The target is a TFIIB cyclin-like domain-containing protein from a viral metagenome.

Target sequence: MRRRGGQVSEEAKSIAKLSAWSFSSHGERSWMGIFDAIQQSCARAGLPKAIVMDGCALFKKVEDAQKTRGETRRALMAAAIFTSCRQHDATRTHEEVAALFHVSIRSLCKALMRFTDGGSNVLSTQLGIAERICADMDLSDTDRDAIVLMLQKLPEMEHTPKTIVAGVVCSVLGGQIAKVSSASGVSSVSIRKIVDKFKSTAASFDV

Starting minibinder: SEEELTEDEREFEEELKRIAREARELRKKRKFTKDEAYEVLRRVAEEFDRRGLEESELASRLYIQFWIFIRRLARQ

Structure prediction before any mutation:
Amino acid sequence: MRRRGGQVSEEAKSIAKLSAWSFSSHGERSWMGIFDAIQQSCARAGLPKAIVMDGCALFKKVEDAQKTRGETRRALMAAAIFTSCRQHDATRTHEEVAALFHVSIRSLCKALMRFTDGGSNVLSTQLGIAERICADMDLSDTDRDAIVLMLQKLPEMEHTPKTIVAGVVCSVLGGQIAKVSSASGVSSVSIRKIVDKFKSTAASFDV
Amino acid sequence: SEEELTEDEREFEEELKRIAREARELRKKRKFTKDEAYEVLRRVAEEFDRRGLEESELASRLYIQFWIFIRRLARQ
């Protein structure tokens, strides 16, 4: 990946690996290592060179705007490659691309929001639904922003995107289930189920 | 069974508990506005992302719990 200057030994490689993330302001050498990692991951799937190189360019543009690391970085790499595949009319499944970079499908879908159209994914669908509900109910900018923020951090849930969003909106407002039910088309019973799930997780800070 | 927490998970939990105590103390002195609540939640979400906690179910649950707590303080 990347190295401190000077001579390299096995111990220096180990130390550099442990301190690798301290080079966050690093120049072009850092990018070469990152692009190498992307190329190696994509080689396992036999992706055409043009797709891989365009994906690297997409990743660089997004990463230059906001540096990432760990799972988030791998998810951005996967999202860049997924987007490149789609732009080349060679769309791969979310499952395939997530596996190449060892990330969850949810992480990949969240990362896709950083790219031009985001694609069809759960979070993008949730945000579109939220925008419609917020507009229909004329919610404040602060409430809309809070809804978006919560949706971006939700763990995986076994409910439809519409139901989850309706529950989040009610949780932000602290009520108004009937209005949210009308705006979303989700039953009040389903909304209350989601709200109750969120409340049951709230105990840690309630002292 | 005790779960092994990563350093980032432990530090994130400690940070959230610290901020929650500070928010509660501030609330005793004056109302906590929705804008102040959002700003706190936004900064913590940035720290979540910076630490790469996307796959941490613990961190996600802690953030949701924290989010509900902070919004409730702002509604009082």
């Amino acid at each position: 990946m990347r190295r401190r200057g000077g001579q390299v030994s096995e111990e220096a490689k180990s130390i550099a690996k442990l301190s690798a993330w301290s080079f966050s302001s690093h120049g072009e050498r850092s990018w070469m290592g990152i692009f190498d990692a992307i190329q190696q991951s994509c080689a396992r799937a036999g992706l055409p060179k043009a797709i891989v190189m365009d994906g690297c360019a997409l990743f660089k543009k997004v990463e230059d705007a906001q540096k990432t690391r760990g799972e988030t970085r791998r998810a951005l790499m996967a999202a860049a490659i997924f987007t490149s595949c789609r732009q080349h009319d060679a769309t791969r499944t979310h499952e395939e691309v997530a596996a190449l970079f060892h990330v969850s499908i949810r992480s990949l879908c969240k990362a896709l929001m950083r790219f031009t159209d985001g694609g069809s994914n759960v979070l993008s669908t949730q945000l579109g639904i939220a925008e419609r509900i917020c507009a229909d109910m004329d919610l404040s900018d602060t409430d809309r922003d809070a809804i978006v923020l919560m949706l971006q951090k939700l763990p995986e849930m076994e409910h439809t995107p519409k139901t989850i969003v309706a529950g989040v909106v009610c949780s932000v407002l602290g009520g108004q289930i009937a209005k949210v039910s009308s705006a979303s088309g989700v039953s009040s019973v389903s909304i209350r189920k989601i709200v109750d799930k969120f409340k049951s997780t709230a105990a840690s800070f309630d002292v | 069974s005790e779960e092994e927490l990563t350093e980032d998970e432990r530090e994130f939990e400690e940070e959230l508990k610290r901020i929650a105590r500070e928010a509660r103390e501030l609330r005793k002195k004056r109302k906590f506005t929705k804008d102040e609540a959002y700003e706190v939640l936004r900064r913590v979400a940035e720290e979540f992302d910076r630490r790469g906690l996307e796959e941490s179910e613990l961190a996600s649950r802690l953030y949701i719990q924290f989010w509900i707590f902070i919004r409730r303080l702002a509604r009082q």

All structures and changes in binding described here are predicted, and none has been measured.

Round 1 tries Y63->F in binder helix 3, where the tyrosine rests against target K153. Predicted affinity is about the same, so the starting design remains the baseline. In a shifted pose, F63 also reaches target L149 and M150, while binder Y38 loses L149. The hydroxyl seems dispensable here.

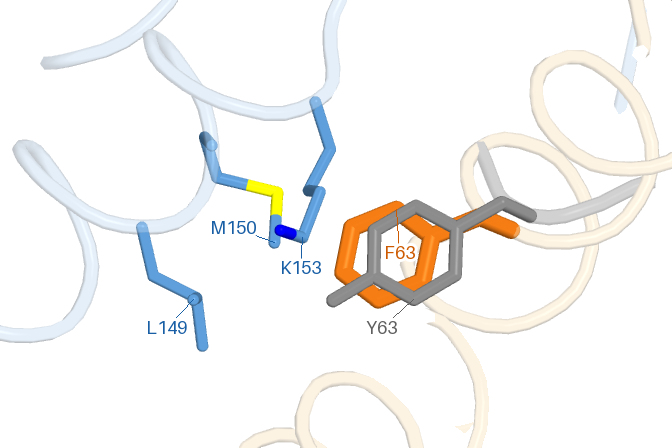
Y63->F beside target L149, M150 and K153, with the old side chain gray, the new one orange and target residues blue. Throughout, dashed lines are the polar contacts of just the one model drawn; the text follows the consensus of the predictions, so the two can differ.

Round 2 combines Q65->G + F69->K in helix 3. Q65 hydrogen-bonds to the target's T201 backbone and contacts T201, A202 and F205; F69 also meets F205. The pair is expected to enhance affinity greatly and becomes the baseline. G65 only grazes those residues, K69 retains F205, and binder I64 gains T201. Less bulk may let the helix settle closer, but neither substitution can be credited alone.

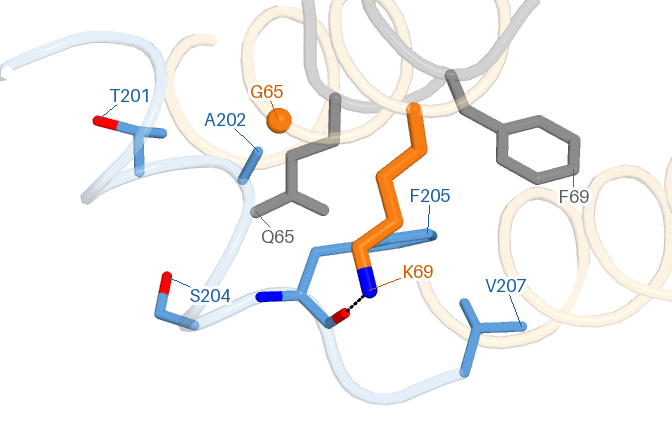
Q65->G + F69->K with target T201, A202, S204, F205 and V207.

Round 3 makes V44->A in helix 2, at a position with no lasting target contact. The variant is predicted to bind more tightly and is carried forward. A44 also stays clear of the target, but the pose shifts: binder Y38 trades target T142, D143 and A146 for D145 and L149, and binder I64 gains P155. The effect is probably indirect, through how the binder's helices fit together.

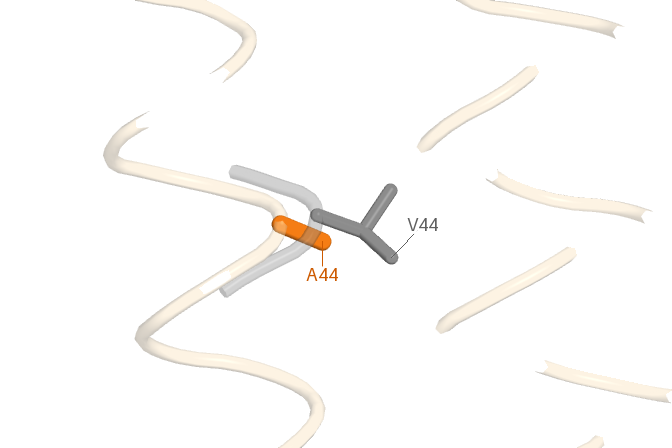
V44->A, with no target residue near enough to draw.

Round 4 pairs R42->Y + F48->V in helix 2. R42 brushes target L149, and F48 lies against target K153. These changes are expected to reduce affinity sharply. No reliable binding arrangement emerges, so contacts cannot explain the loss or assign it to either substitution.

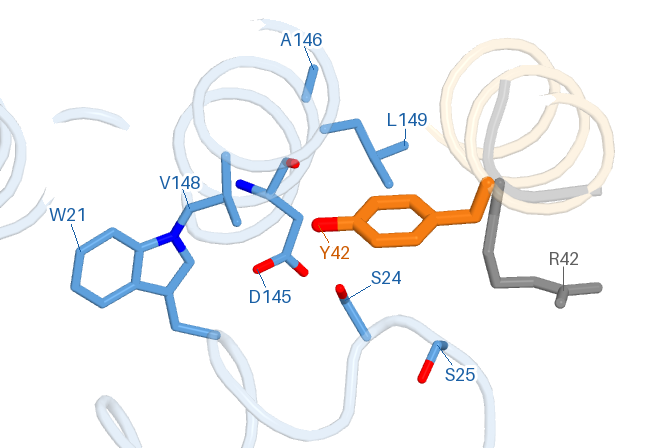
R42->Y, overlaid on the baseline pose, near target W21, S24, S25, D145, A146, V148 and L149.

In round 5, the substitutions are R24->K + Y38->K. R24, in helix 1, contacts target V207 and hydrogen-bonds to its backbone, while Y38, in helix 2, covers target D145 and L149. Much weaker binding is predicted, and the binder's placement is again uncertain. Lysine may replace either the arginine's hydrogen bonding or the ring's nonpolar surface poorly.

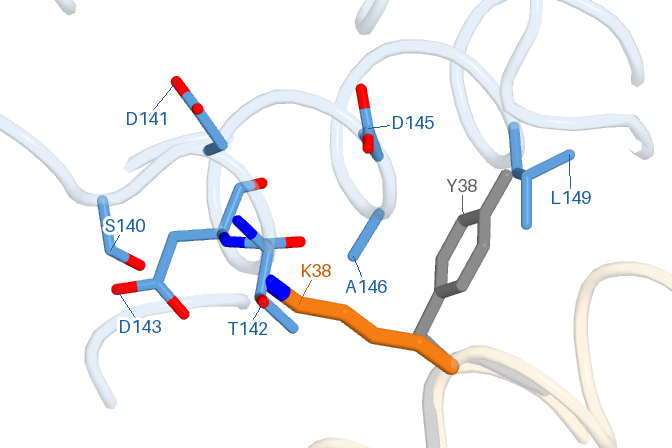
Y38->K, overlaid on the baseline pose, near target S140, D141, T142, D143, D145, A146 and L149.

Round 6 reverses a charge with E39->R, at a helix 2 site without consistent target contact. Affinity is expected to change little, and the baseline stands. R39 finds no steady partner either, which probably explains the tolerance.

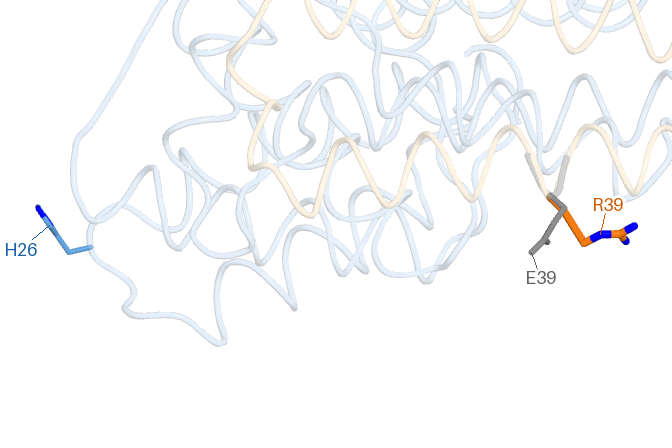
E39->R near target H26.

Round 7 tests R42->Y alone, replacing the arginine that skims target L149. The variant is predicted to bind far more weakly. Y42 contacts target I105 and L149, but the pose moves, binder D35 loses its hydrogen bond to target T142, and binder Y38 is repositioned. The rigid ring appears to unsettle its neighbors and could suffice to explain the loss in round 4.

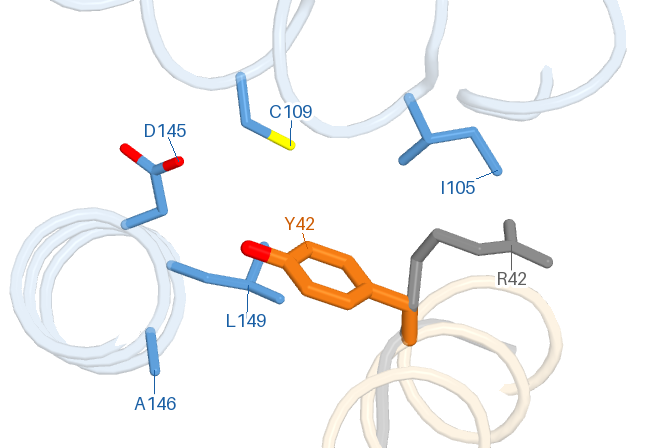
R42->Y with target I105, C109, D145, A146 and L149, the baseline binder overlaid on the new pose.

Round 8 introduces F48->E, where the ring leans on target K153. A large drop in affinity is predicted. E48 keeps that contact and adds a salt bridge to K153, while binder R24 loses its packing against target V207. An exposed charge pair probably cannot repay the loss of a large hydrophobic group, which may also support the binder's fold.

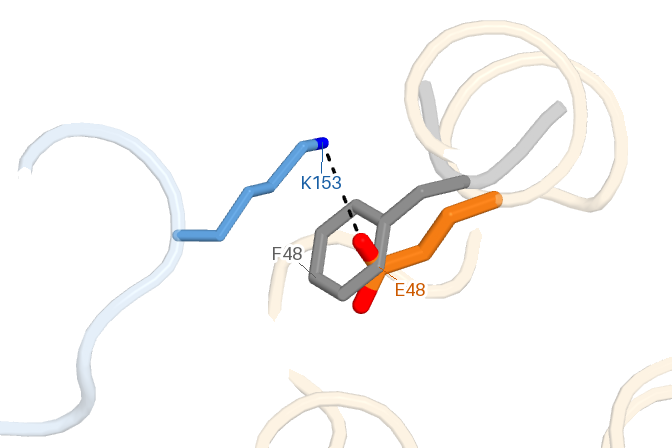
F48->E beside target K153.

Round 9 joins K34->F + I68->L. K34, in helix 2, forms a salt bridge with target D143; I68, in helix 3, contacts target F198 and A202. Together they are expected to reduce affinity. L68 keeps both partners, whereas F34 gives up the bridge and scarcely reaches target T142. The missing charge is a plausible cause, though the substitutions are not separated.

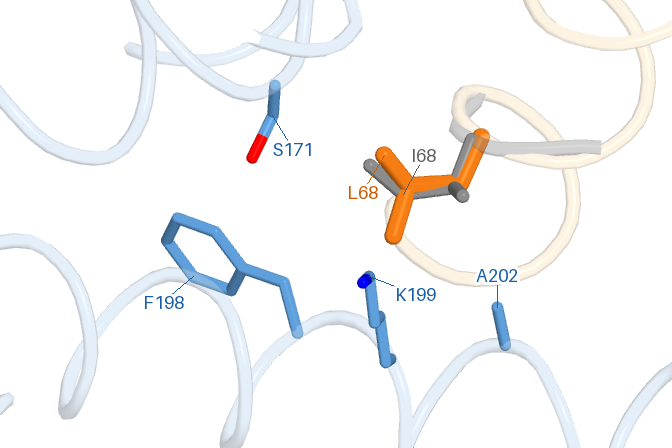
I68->L with target S171, F198, K199 and A202, the baseline binder overlaid on the new pose.

Round 10 examines K17->R + Y63->F. K17, in helix 1, touches target F205 and V207, and Y63 touches target K153. This design is predicted to bind much more weakly. F63 retains K153, but binder R17, A20 and R24 no longer nestle against V207, and binder K69 loses a hydrogen bond to the F205 backbone. Suspicion falls on R17 disturbing the target's tail, although Y63->F was neutral only on an earlier baseline.

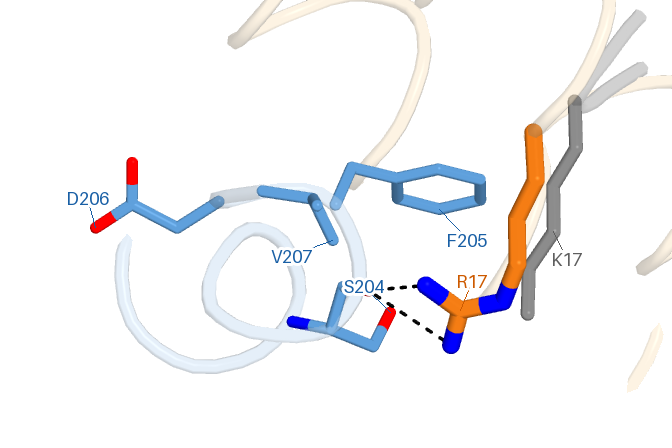
K17->R beside target S204, F205, D206 and V207.

Round 11 makes S60->L in helix 3. The serine hydrogen-bonds to the backbone of target K153 and contacts P155. Weaker binding is predicted. L60 touches both residues but has no hydroxyl, and the added nonpolar contact apparently does not replace the hydrogen bond.

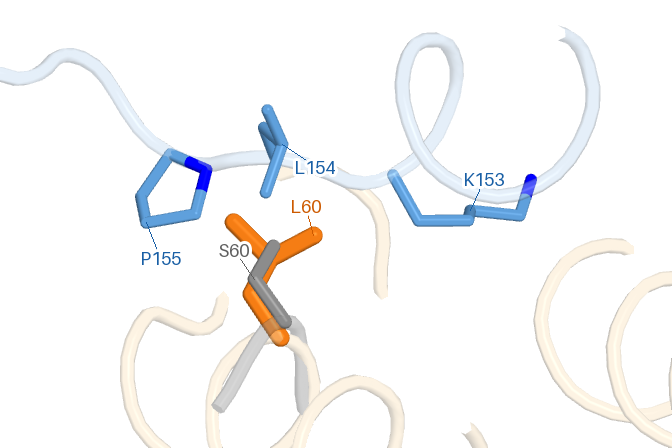
S60->L with target K153, L154 and P155.

Round 12 tries S60->T at the same site beside target K153 and P155. The substitution is expected to reduce affinity. T60 touches P155 but misses the hydrogen bond despite its hydroxyl, and binder I64 loses P155. With the leucine result, this suggests that both small size and hydroxyl placement matter.

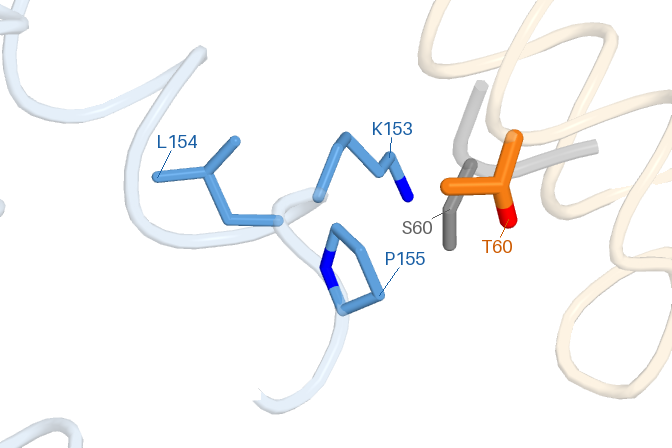
S60->T with target K153, L154 and P155.

Round 13 brings Y38->L, replacing the helix 2 ring that lies over target D145 and L149. The design is predicted to bind more tightly and becomes the baseline. L38 fits against target T142, D145 and A146, and binder R42 gains a salt bridge to D145. The smaller hydrophobic side chain may suit this stretch of target helix while making room for the arginine.

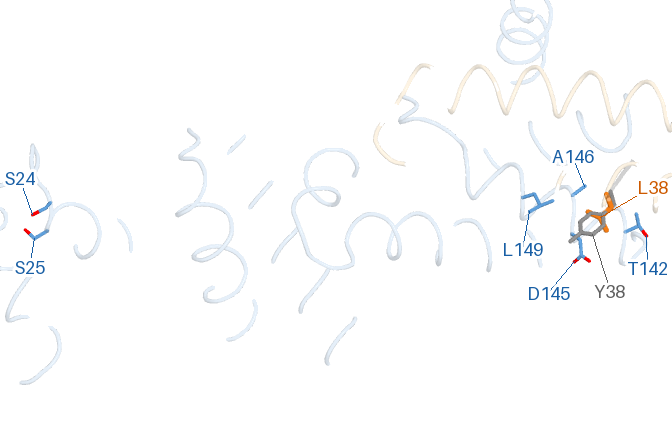
Y38->L with target S24, S25, T142, D145, A146 and L149.

Round 14 applies A45->V in helix 2, where alanine only just reaches target L149 and K153. Affinity is expected to fall. V45 contacts both more fully, so lost contacts do not explain the result. Crowding or valine's lower helix propensity might.

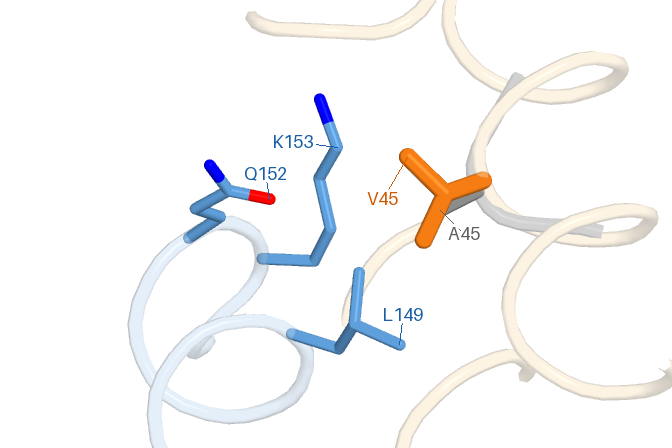
A45->V with target L149, Q152 and K153, the baseline binder overlaid on the new pose.

Round 15 tests R21->W in helix 1, at an arginine that grazes target V207. No appreciable change in binding is predicted, and the baseline is kept. W21 makes no stable target contact, and binder K17 loses target F205. Position 21 seems peripheral.

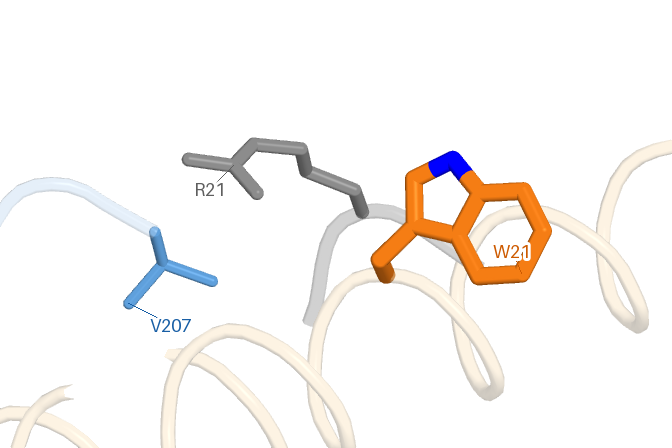
R21->W near target V207.

Round 16 makes L16->E, replacing a helix 1 leucine that rests on target F205. This is expected to reduce affinity severely. The model yields no dependable bound arrangement, so the reason is uncertain, but a carboxylate would be a poor partner for the aromatic ring and could disturb the binder's own packing.

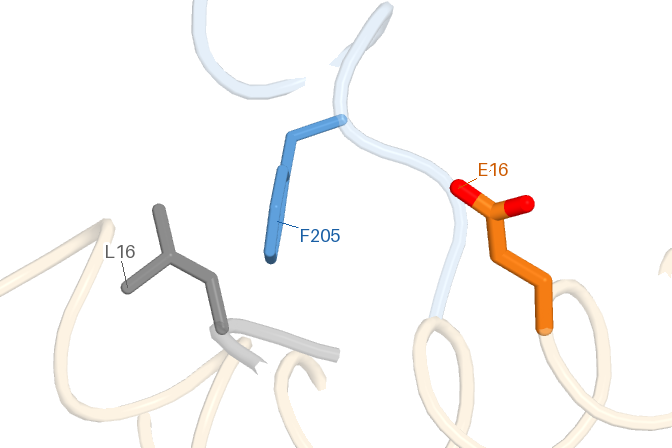
L16->E, overlaid on the baseline pose, beside target F205.

Round 17 tries A45->L at the alanine in light contact with target L149 and K153. The variant is predicted to bind far more weakly. L45 meets K153, and other contacts rearrange: binder L38, D49 and K69 gain target L149, T93 and A202, respectively, while binder W67 loses S171. Leucine favors helices, so crowding is the better explanation for both substitutions here.

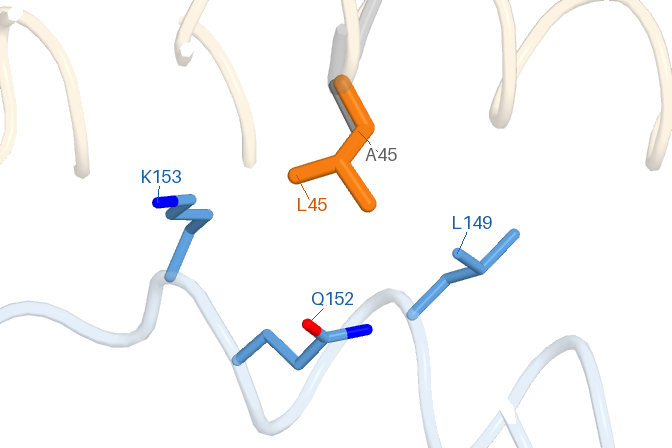
A45->L with target L149, Q152 and K153, the baseline binder overlaid on the new pose.

The best design is that of round 13, carrying Y38->L + V44->A + Q65->G + F69->K. It is predicted to bind much more tightly than the start, with a confidently modelled interface.

Final sequence: SEEELTEDEREFEEELKRIAREARELRKKRKFTKDEALEVLRRAAEEFDRRGLEESELASRLYIGFWIKIRRLARQ

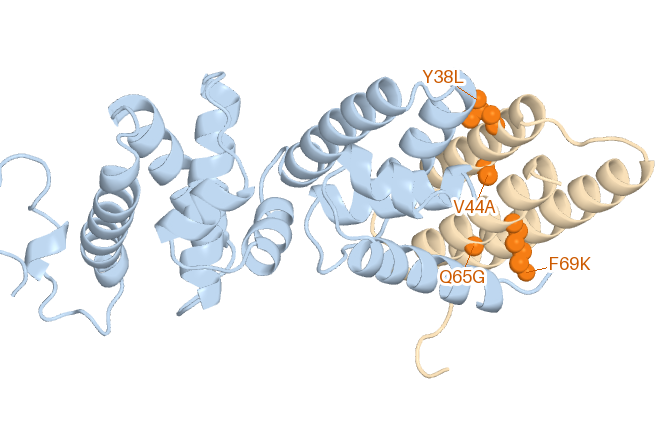
The final complex, with the target pale blue, the binder pale orange and side chains that differ from the start as orange spheres.

For this target, the predictions favor a hydrophobic center bordered by well-placed polar groups. Binder I64, W67 and I68 together cover target A146, M150, L154, P155, S171, V172, F198, T201 and A202, though this center is largely untested. Binder L16, L62 and F66 surround target F205, while K17, A20, R24 and K69 also hold the F205–V207 tail. The G65 and K69 combination is favored as a pair.

Along the target helix from T142 to K153, the models favor leucine at binder position 38, aromatic rings at 48 and 63, and a small serine at 60. Binder K34 and R71 pair with target D143, R42 with D145, and D49 with K153, while D35 hydrogen-bonds to T142. Alanine is preferred at binder positions 44 and 45, whereas 21 and 39 appear tolerant. The predictions argue against extra bulk at 45 or 60, tyrosine at 42, and acidic replacements for L16 or F48, even where these changes add a contact.